# Nanobody edits against a sigma-70 region 4 domain from Methanobrevibacter

The target was an RNA polymerase sigma-70 region 4 domain-containing protein from Methanobrevibacter sp., possibly a single domain of the full protein. Its binding site was a largely helical surface, rich in aliphatic side chains, that drew on both ends of the sequence. The binder was a 125-residue nanobody. All structures and binding outcomes described here were computed, not measured.

Target sequence: MVSNIVKLAKIALADVDRAKVVALIDCINLTNQEKEIVIKTELEGLRLYDMADNLSLSLDSISHIKQSAMRKIGVYLTQKLQ

Starting nanobody: QVQLVESGGGVVQPGRSLRLSCAASGSLSSFKIIGWYRQAPGKQRELVASIFTEVGITNYADSVKGRFTISRDNSKNTMYLQMNSLKPEDTAVYYCYASRSLLPLIFGDPDGIYWGQGTQVTVSS

Predicted starting complex, target first:
């Protein structure tokens, strides 16, 4: 169900070098909301429903925003290594 | 600690094929990304092909798409580059590489990237 491009993004974000992970996120053209959701859920371990509650958005909206962000990260990884 | 050794280079006529091999002294399955770069005289090193090992995504430079195929055989700790329909523009030293993390290549950090010594490919009449 999770696409290979999103899987690639998860692998990169799980790197132990957290400074490089943050630098990667900052290099990508993400919205502020996309960055917050990625950092909170992938680096800090919050669940999507926690983010929906924190941001007063529907779970559907949070899920869509995160999927967009994760896809952007995965695409960036493949393009940067061309 | 990990050593990468390329072989299979040579001199061939345009339109012909070559297969490059890269043997690793350690397990290729421990790397997050493996692949091939090339460098022609007076030019910058360019990515040719890569495999993101855990997800199996392959990536190719536009100039080689449809002609080159990267592959690996984990049981032999060897990766390959099949090069078909070779052109004079493909003339370069070909290097294999491997990294245990995706991020060193993104940020140009040489510590974590293993390189072979290179094999010459020359395509000329």
């Amino acid at each position: 169900m999770v696409s290979n491009i999103v899987k690639l993004a998860k692998i990169a974000l799980a790197d132990v070098d957290r400074a490089k992970v943050v630098a990667l996120i900052d290099c990508i053209n993400l919205t502020n909301q996309e960055k917050e959701i990625v950092i909170k859920t992938e680096l800090e371990g919050l669940r999507l429903y926690d983010m929906a509650d924190n941001l007063s958005l529907s779970l559907d909206s949070i899920s869509h925003i995160k999927q967009s962000a994760m896809r952007k990260i995965g695409v960036y990884l493949t393009q940067k290594l061309q | 600690q990990v050593q990468l050794v390329e072989s299979g280079g040579g001199v061939v006529q345009p339109g012909r094929s070559l297969r490059l091999s890269c043997a690793a002294s350690g397990s290729l399955s421990s790397f997050k990304i493996i692949g091939w770069y090339r460098q022609a005289p007076g030019k910058q090193r360019e990515l040719v092909a890569s495999i993101f090992t855990e997800v199996g995504i392959t990536n190719y430079a536009d100039s080689v798409k449809g002609r080159f195929t990267i592959s690996r055989d984990n049981s032999k700790n060897t990766m390959y580059l099949q090069m078909n329909s070779l052109k004079p523009e493909d003339t370069a030293v070909y290097y294999c590489y491997a990294s245990r993390s995706l991020l060193p290549l993104i940020f140009g950090d040489p510590d974590g990237i293993y390189w072979g010594q290179g094999t010459q490919v020359t395509v000329s009449s």

Residues are numbered sequentially along each chain, without an antibody numbering scheme. In the starting model, the binder's CDR2 lay against target residues N4 to I11 and also reached T78 and L81. CDR3 covered L8, A12, the loop residue D15, the stretch from K20 to C27, and L77, K80 and L81, with a salt bridge joining binder D109 to target K20. CDR1 and framework residue L47 added peripheral contacts. Each mutant was made from, and compared with, the best design so far.

## The CDR2 face and its surroundings

With V55→I + L102→T adopted, the target was predicted to be held more weakly. In CDR2, V55 had touched target N4, K7 and L8 and made a backbone hydrogen bond to N4; isoleucine lost that bond and the K7 contact. In CDR3, threonine still met target L8 and A12, but brought a hydroxyl to a nonpolar patch. Binder L103 and I106 also lost contacts. Neither edit could be blamed separately, and both were dropped.

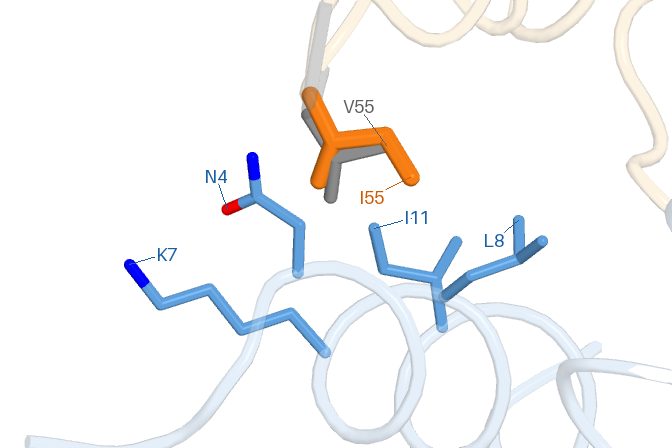
V55→I beside target N4, K7, L8 and I11, with the old side chain in gray, the new one in orange and target residues in blue. Here and below, any dashes link polar atoms that lie close in one sampled model; a bond that most other predictions lack is treated as absent in the text.

The E54→W mutant was judged strongly detrimental to predicted binding. The CDR2 glutamate had rested against target I11, whereas the tryptophan mutant could not be placed on the target with confidence. An indole might seem a natural partner for isoleucine, but its bulk may have been too much for this position.

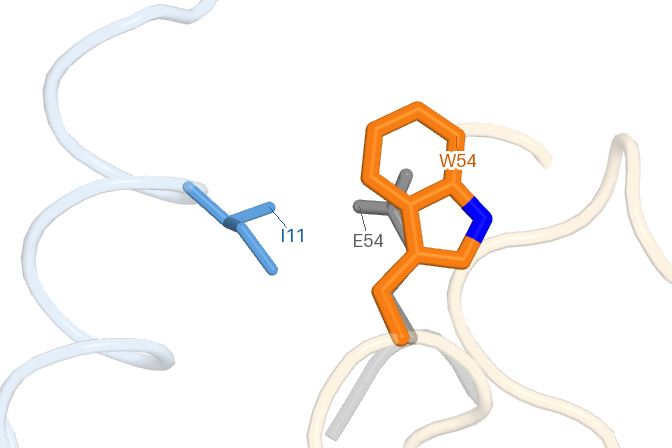
E54→W shown with target I11.

For V55→F, predicted binding went down. Valine had fitted against target N4, K7 and L8, and with phenylalanine no reliable binding arrangement emerged. Both larger residues tried here had appeared in poorer mutants, suggesting limited room, although only phenylalanine was tested alone.

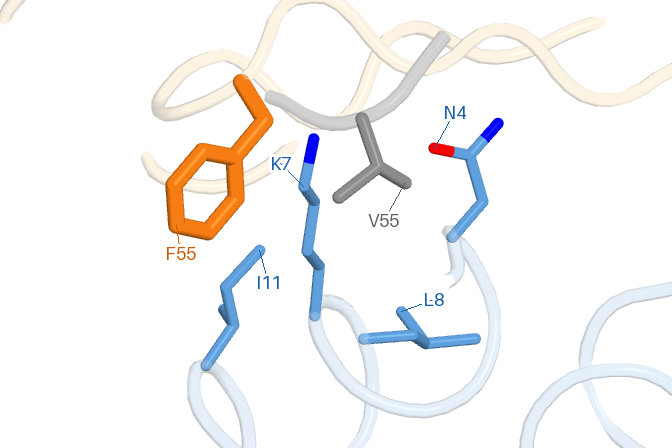
V55→F shown with target N4, K7, L8 and I11.

Owing to F52→I + L105→W, the modelled complex weakened. The CDR2 phenylalanine had spanned target L8, T78 and L81, and the smaller isoleucine no longer reached T78. Tryptophan in CDR3 met only L81, as leucine had, while binder I33 and L47 lost their hold on that residue. Shorter reach at 52 or crowding at 105 could each have contributed.

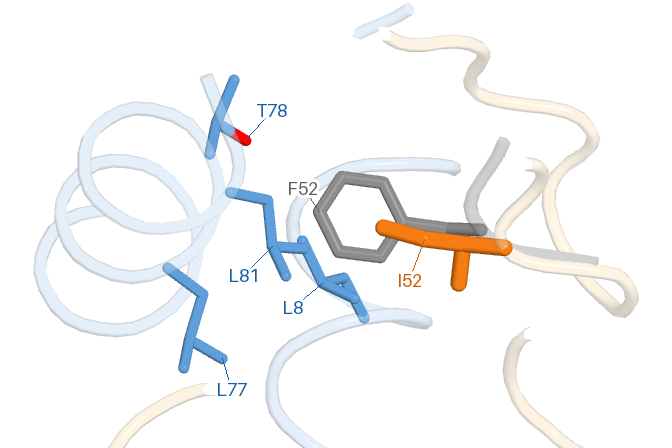
F52→I shown with target L8, L77, T78 and L81.

In the case of I33→T + L102→F, affinity was expected to decrease. I33 in CDR1 had contacted target L81, and L102 had contacted target L8 and A12. The mutant made the first position polar and the second bulkier, but yielded no trustworthy model of the complex, so the two effects could not be separated. The starting nanobody remained the best design so far.

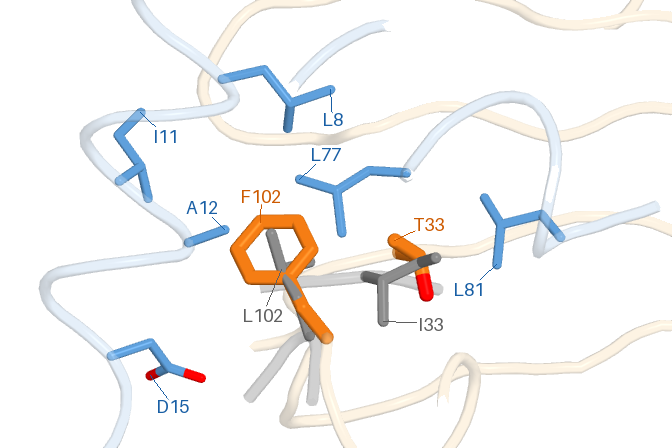
L102→F and I33→T shown with target L8, I11, A12, D15, L77 and L81.

## CDR3 between target L8, K20 and L81

With L102→I in place, the target was predicted to be held far more tightly. Leucine had packed against target L8 and A12, whereas isoleucine only grazed these and I11, D15 and L77. Binder I57 gained contact with target L8, and the hydrogen bond from binder S101 to target D15 disappeared. These contacts did not explain so large a gain; branching nearer the backbone may have helped seat the loop while keeping the position nonpolar. The edit was carried forward.

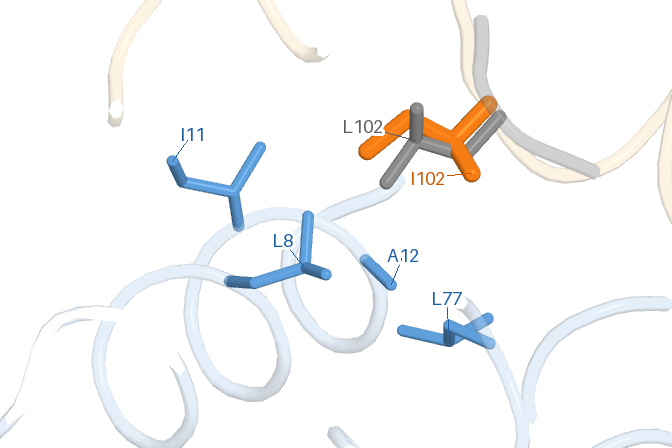
L102→I shown with target L8, I11, A12 and L77.

The computed verdict on L103→S was strongly unfavourable. This CDR3 leucine had lain against target D15, K20 and V21, and serine replaced that packing with a hydrogen bond to K20. Binder S101 and the backbone of I102 also gained hydrogen bonds to target D15, while F52 left target T78 and V55 lost its bond to N4. The new polar contacts apparently could not repay the loss of hydrophobic burial.

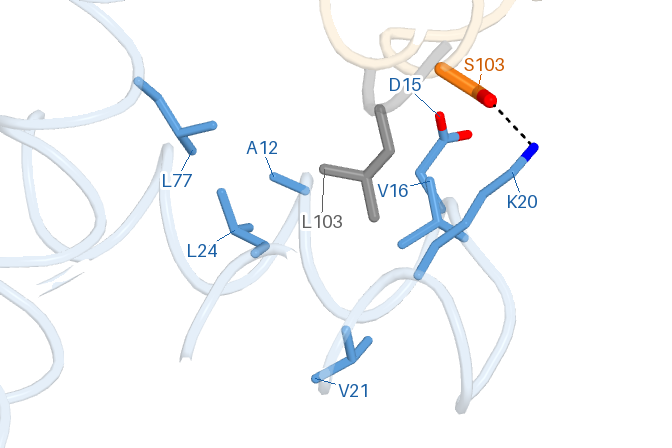
L103→S shown with target D15, K20, V21, L24 and nearby residues.

For L105→F, modelled binding fell. Leucine by then only brushed target L81, and the ring did no more. Meanwhile, binder I106 lost contact with L81, and D109 stopped packing against target K20. As in the earlier tryptophan mutant, an aromatic residue found no new partner here and may have displaced useful neighbours.

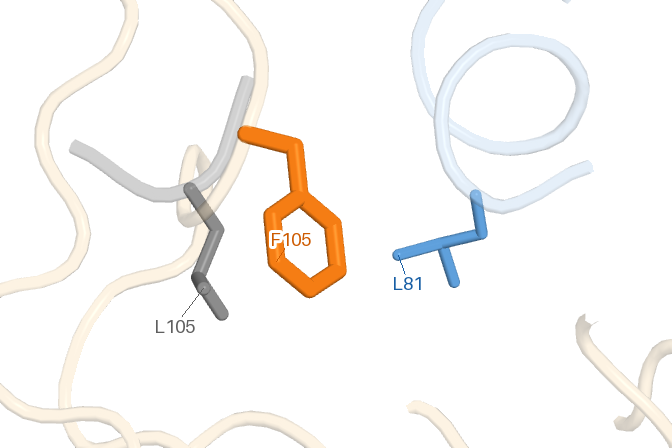
L105→F shown with target L81.

## Around target I11 and L81

Following E54→Q, the modelled complex stayed about as strong as before. Glutamine leaned on target I11 just as glutamate had. Elsewhere, binder L105 and F107 gained contact with target L81 and C27 respectively, and I57 left L8. Taken with the tryptophan result, this suggested that size mattered more than charge at 54. The edit was not retained.

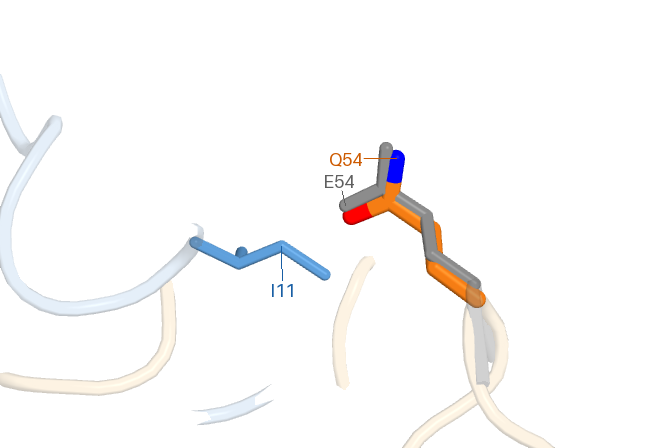
E54→Q shown with target I11.

In the case of F52→Q, affinity was expected to drop sharply. Glutamine kept the contact with target L8 but gave up T78 and L81, and binder V55 came away from target N4 and L8. Binder I102 and L105 picked up L81, and S101 regained its bond to target D15, without making up the loss. A flexible amide was probably a poor substitute for a broad nonpolar ring joining the two ends of the target.

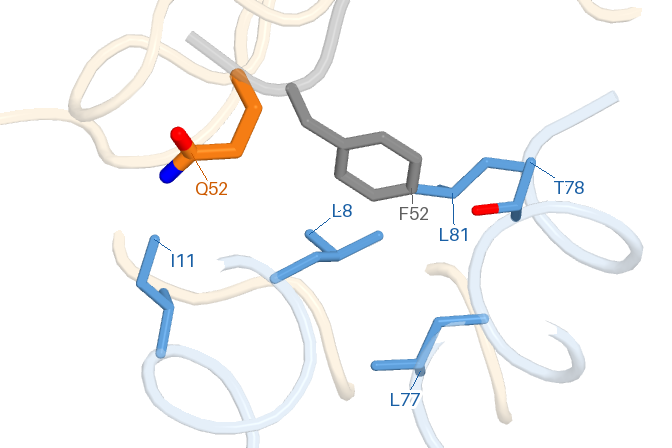
F52→Q shown with target L8, I11, L77, T78 and L81.

With T53→V + L105→V adopted, the target was predicted to be held more tightly. Position 53 in CDR2 had no persistent target contact before or after, and valine at 105 skimmed target L81 as leucine had. The changes lay elsewhere: binder F52 reached target L77, S101 bonded to D15 again, and I57 left L8. The effect was therefore probably indirect and could not be assigned to either edit. Both entered the best design so far.

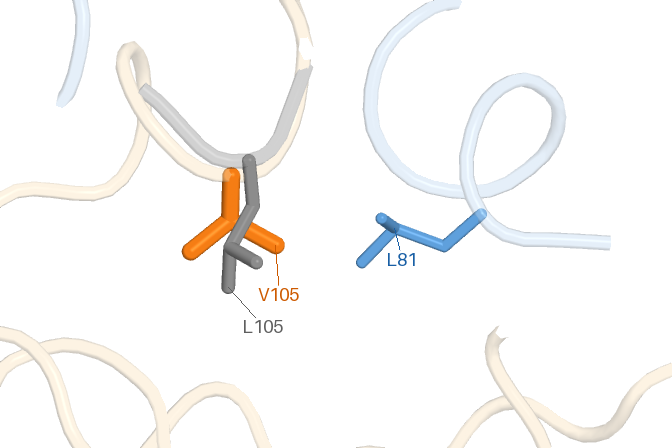
L105→V shown with target L81.

The P104→A mutant was judged beneficial to predicted binding. Proline and alanine alike made only glancing contact with target K20, but binder L103 now reached target L24 and F107 reached C27. Removing the proline ring may have freed the CDR3 backbone to settle these hydrophobic side chains against the helix. This edit was also carried forward.

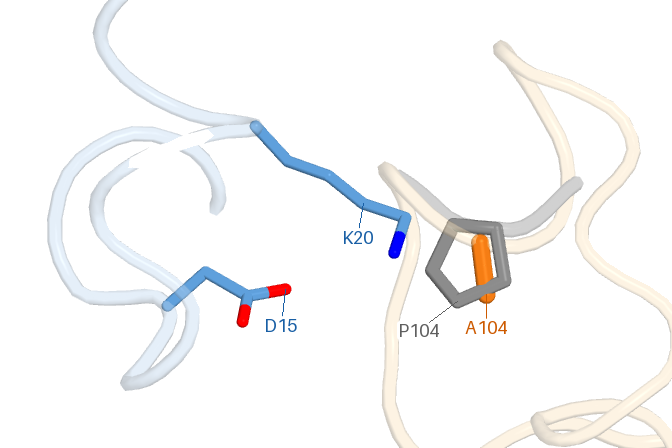
P104→A shown with target D15 and K20.

For I33→W, predicted binding went down steeply. Isoleucine had by then only a faint contact with target L81, which tryptophan made firmer, and binder V105 also closed on L81. However, binder L47 lost L81, F52 lost L77, and N59 lost T78. The large ring seemed to win its own contact by pushing its neighbours off the target's C-terminal helix.

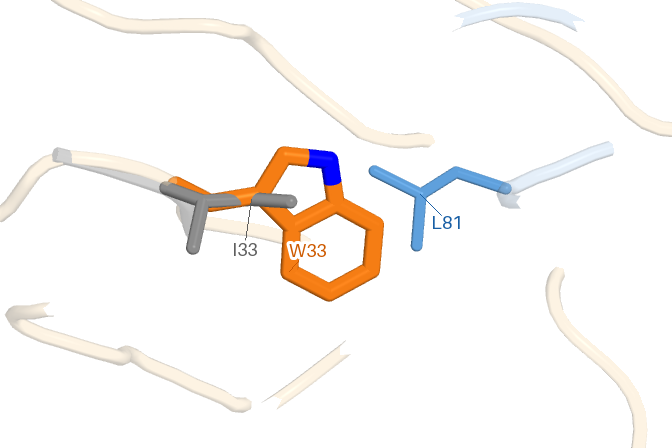
I33→W shown with target L81.

After S50→T, the modelled complex remained about equally stable. The added methyl group turned a marginal CDR2 contact with target L81 into proper packing. Binder V55 recovered its backbone bond to target N4, but F52 lost L77. These changes may have offset one another, and serine was kept.

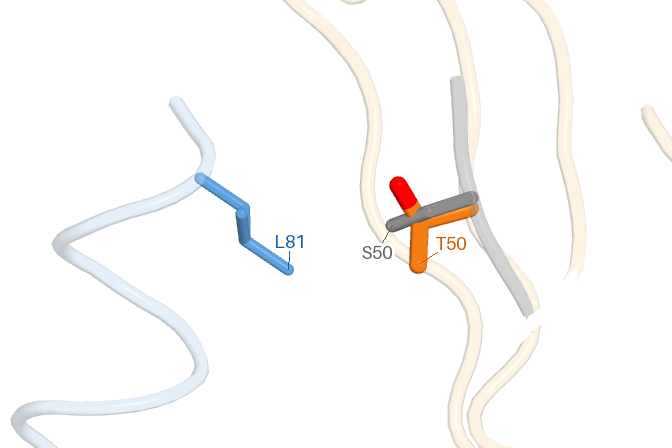
S50→T shown with target L81.

## CDR3 along target D15 to C27 and L77 to L81

In the case of I106→D, affinity was expected to decrease greatly. Isoleucine had covered target L77, K80 and L81, whereas aspartate touched only K80 and formed no salt bridge with it. Binder F52 also lost target L77, and V55 lost N4. Despite the nearby lysine, this patch appeared to need a hydrocarbon partner, since a carboxylate is costly to bury beside leucines.

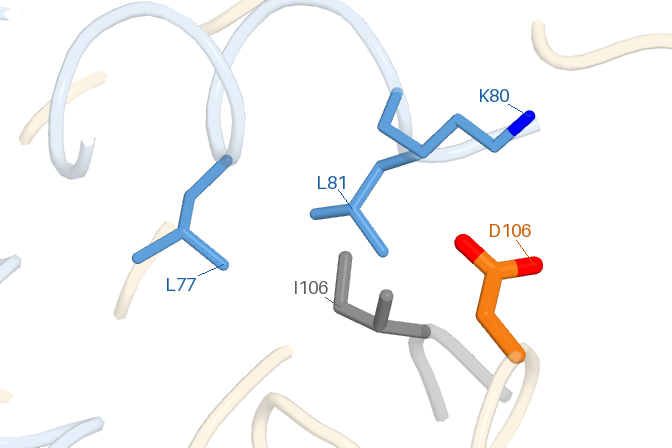
I106→D shown with target L77, K80 and L81.

With F107→G in place, the target was predicted to be held more weakly. The ring had stretched across target K20, A23, L24 and C27, and glycine kept no lasting contact. Binder I33 gained packing on target L81, but this presumably could not replace the nonpolar surface left uncovered.

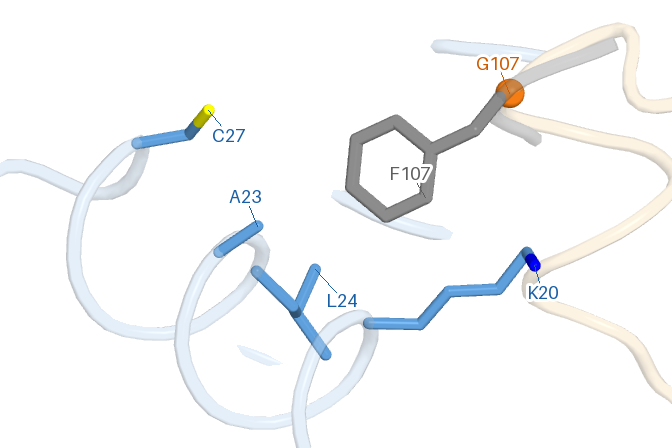
F107→G shown with target K20, A23, L24 and C27.

The computed verdict on S101→V was unfavourable. Serine had hydrogen-bonded to target D15, which valine, lacking a hydroxyl, scarcely touched. Binder L103 lost its D15 contact as well. A small polar residue seemed to suit this spot, although the bond had come and gone in earlier mutants without deciding their outcomes.

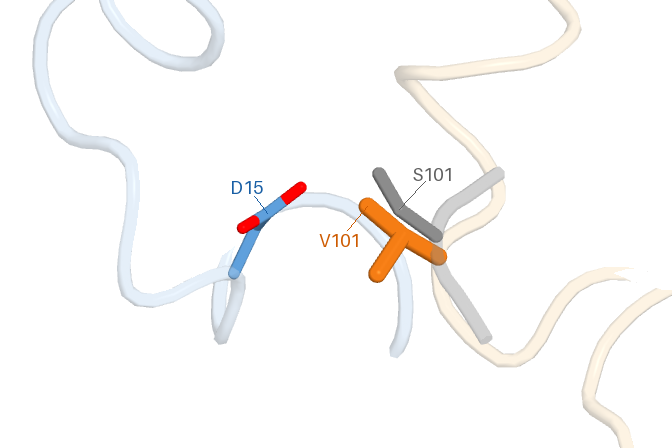
S101→V shown with target D15.

For L103→H + F107→V, modelled binding fell substantially. Of leucine's partners, target D15, K20, V21 and L24, histidine retained only K20. Valine made no consistent contact where phenylalanine had lain, and binder D109 no longer packed on K20. The share of each edit was unknown, but the result agreed with the single mutants that had removed hydrophobic bulk at these positions.

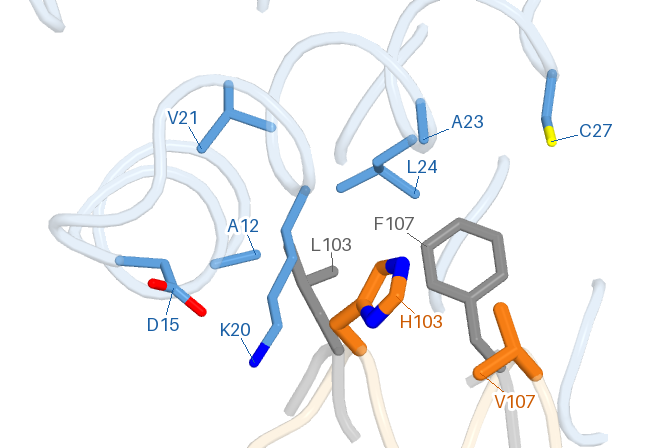
L103→H and F107→V shown with target D15, K20, V21, A23, L24 and C27.

## What the target wants from a binder

The best design overall carried T53→V + L102→I + P104→A + L105→V. It had a confidently modelled interface and was predicted to bind far better than the starting nanobody.

Final nanobody: QVQLVESGGGVVQPGRSLRLSCAASGSLSSFKIIGWYRQAPGKQRELVASIFVEVGITNYADSVKGRFTISRDNSKNTMYLQMNSLKPEDTAVYYCYASRSILAVIFGDPDGIYWGQGTQVTVSS

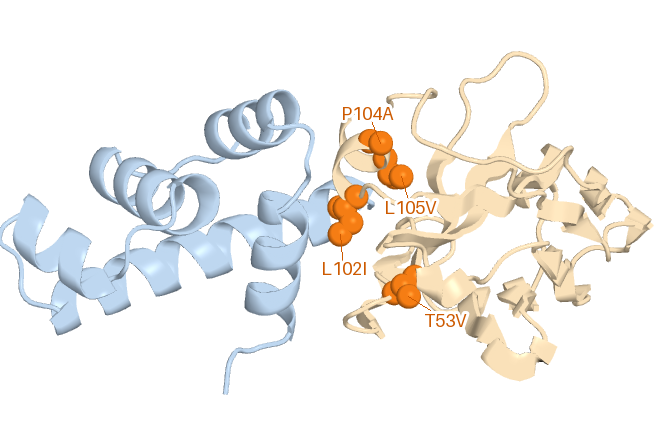
The final complex, with the target in pale blue, the binder in pale orange and the side chains that differ from the start as orange spheres.

The predictions favoured an interface carried by hydrophobic binder residues: a phenylalanine at 52 across target L8, L77, T78 and L81; a leucine at 103 against D15, K20, V21 and L24; an isoleucine at 106 on L77, K80 and L81; and a phenylalanine at 107 along K20, A23, L24 and C27. Among polar residues, they favoured serine at binder position 101 facing target D15 and accepted glutamate or glutamine at 54. The salt bridge from binder D109 to target K20 was present in the final model, but was never tested by an edit at 109.

Around these anchors, the predictions favoured compact side chains: valine at 55, isoleucine at 102, alanine at 104, and valines at 53 and 105, the last pair supported only jointly. None of the retained edits made a firm target contact of its own, so they probably acted by positioning their neighbours. The predictions argued against aromatic bulk at binder positions 33, 54, 55 and 105, and less certainly at 102. They also argued against shrinking the hydrophobic anchors or making them polar, even where a target lysine or aspartate seemed to offer a partner.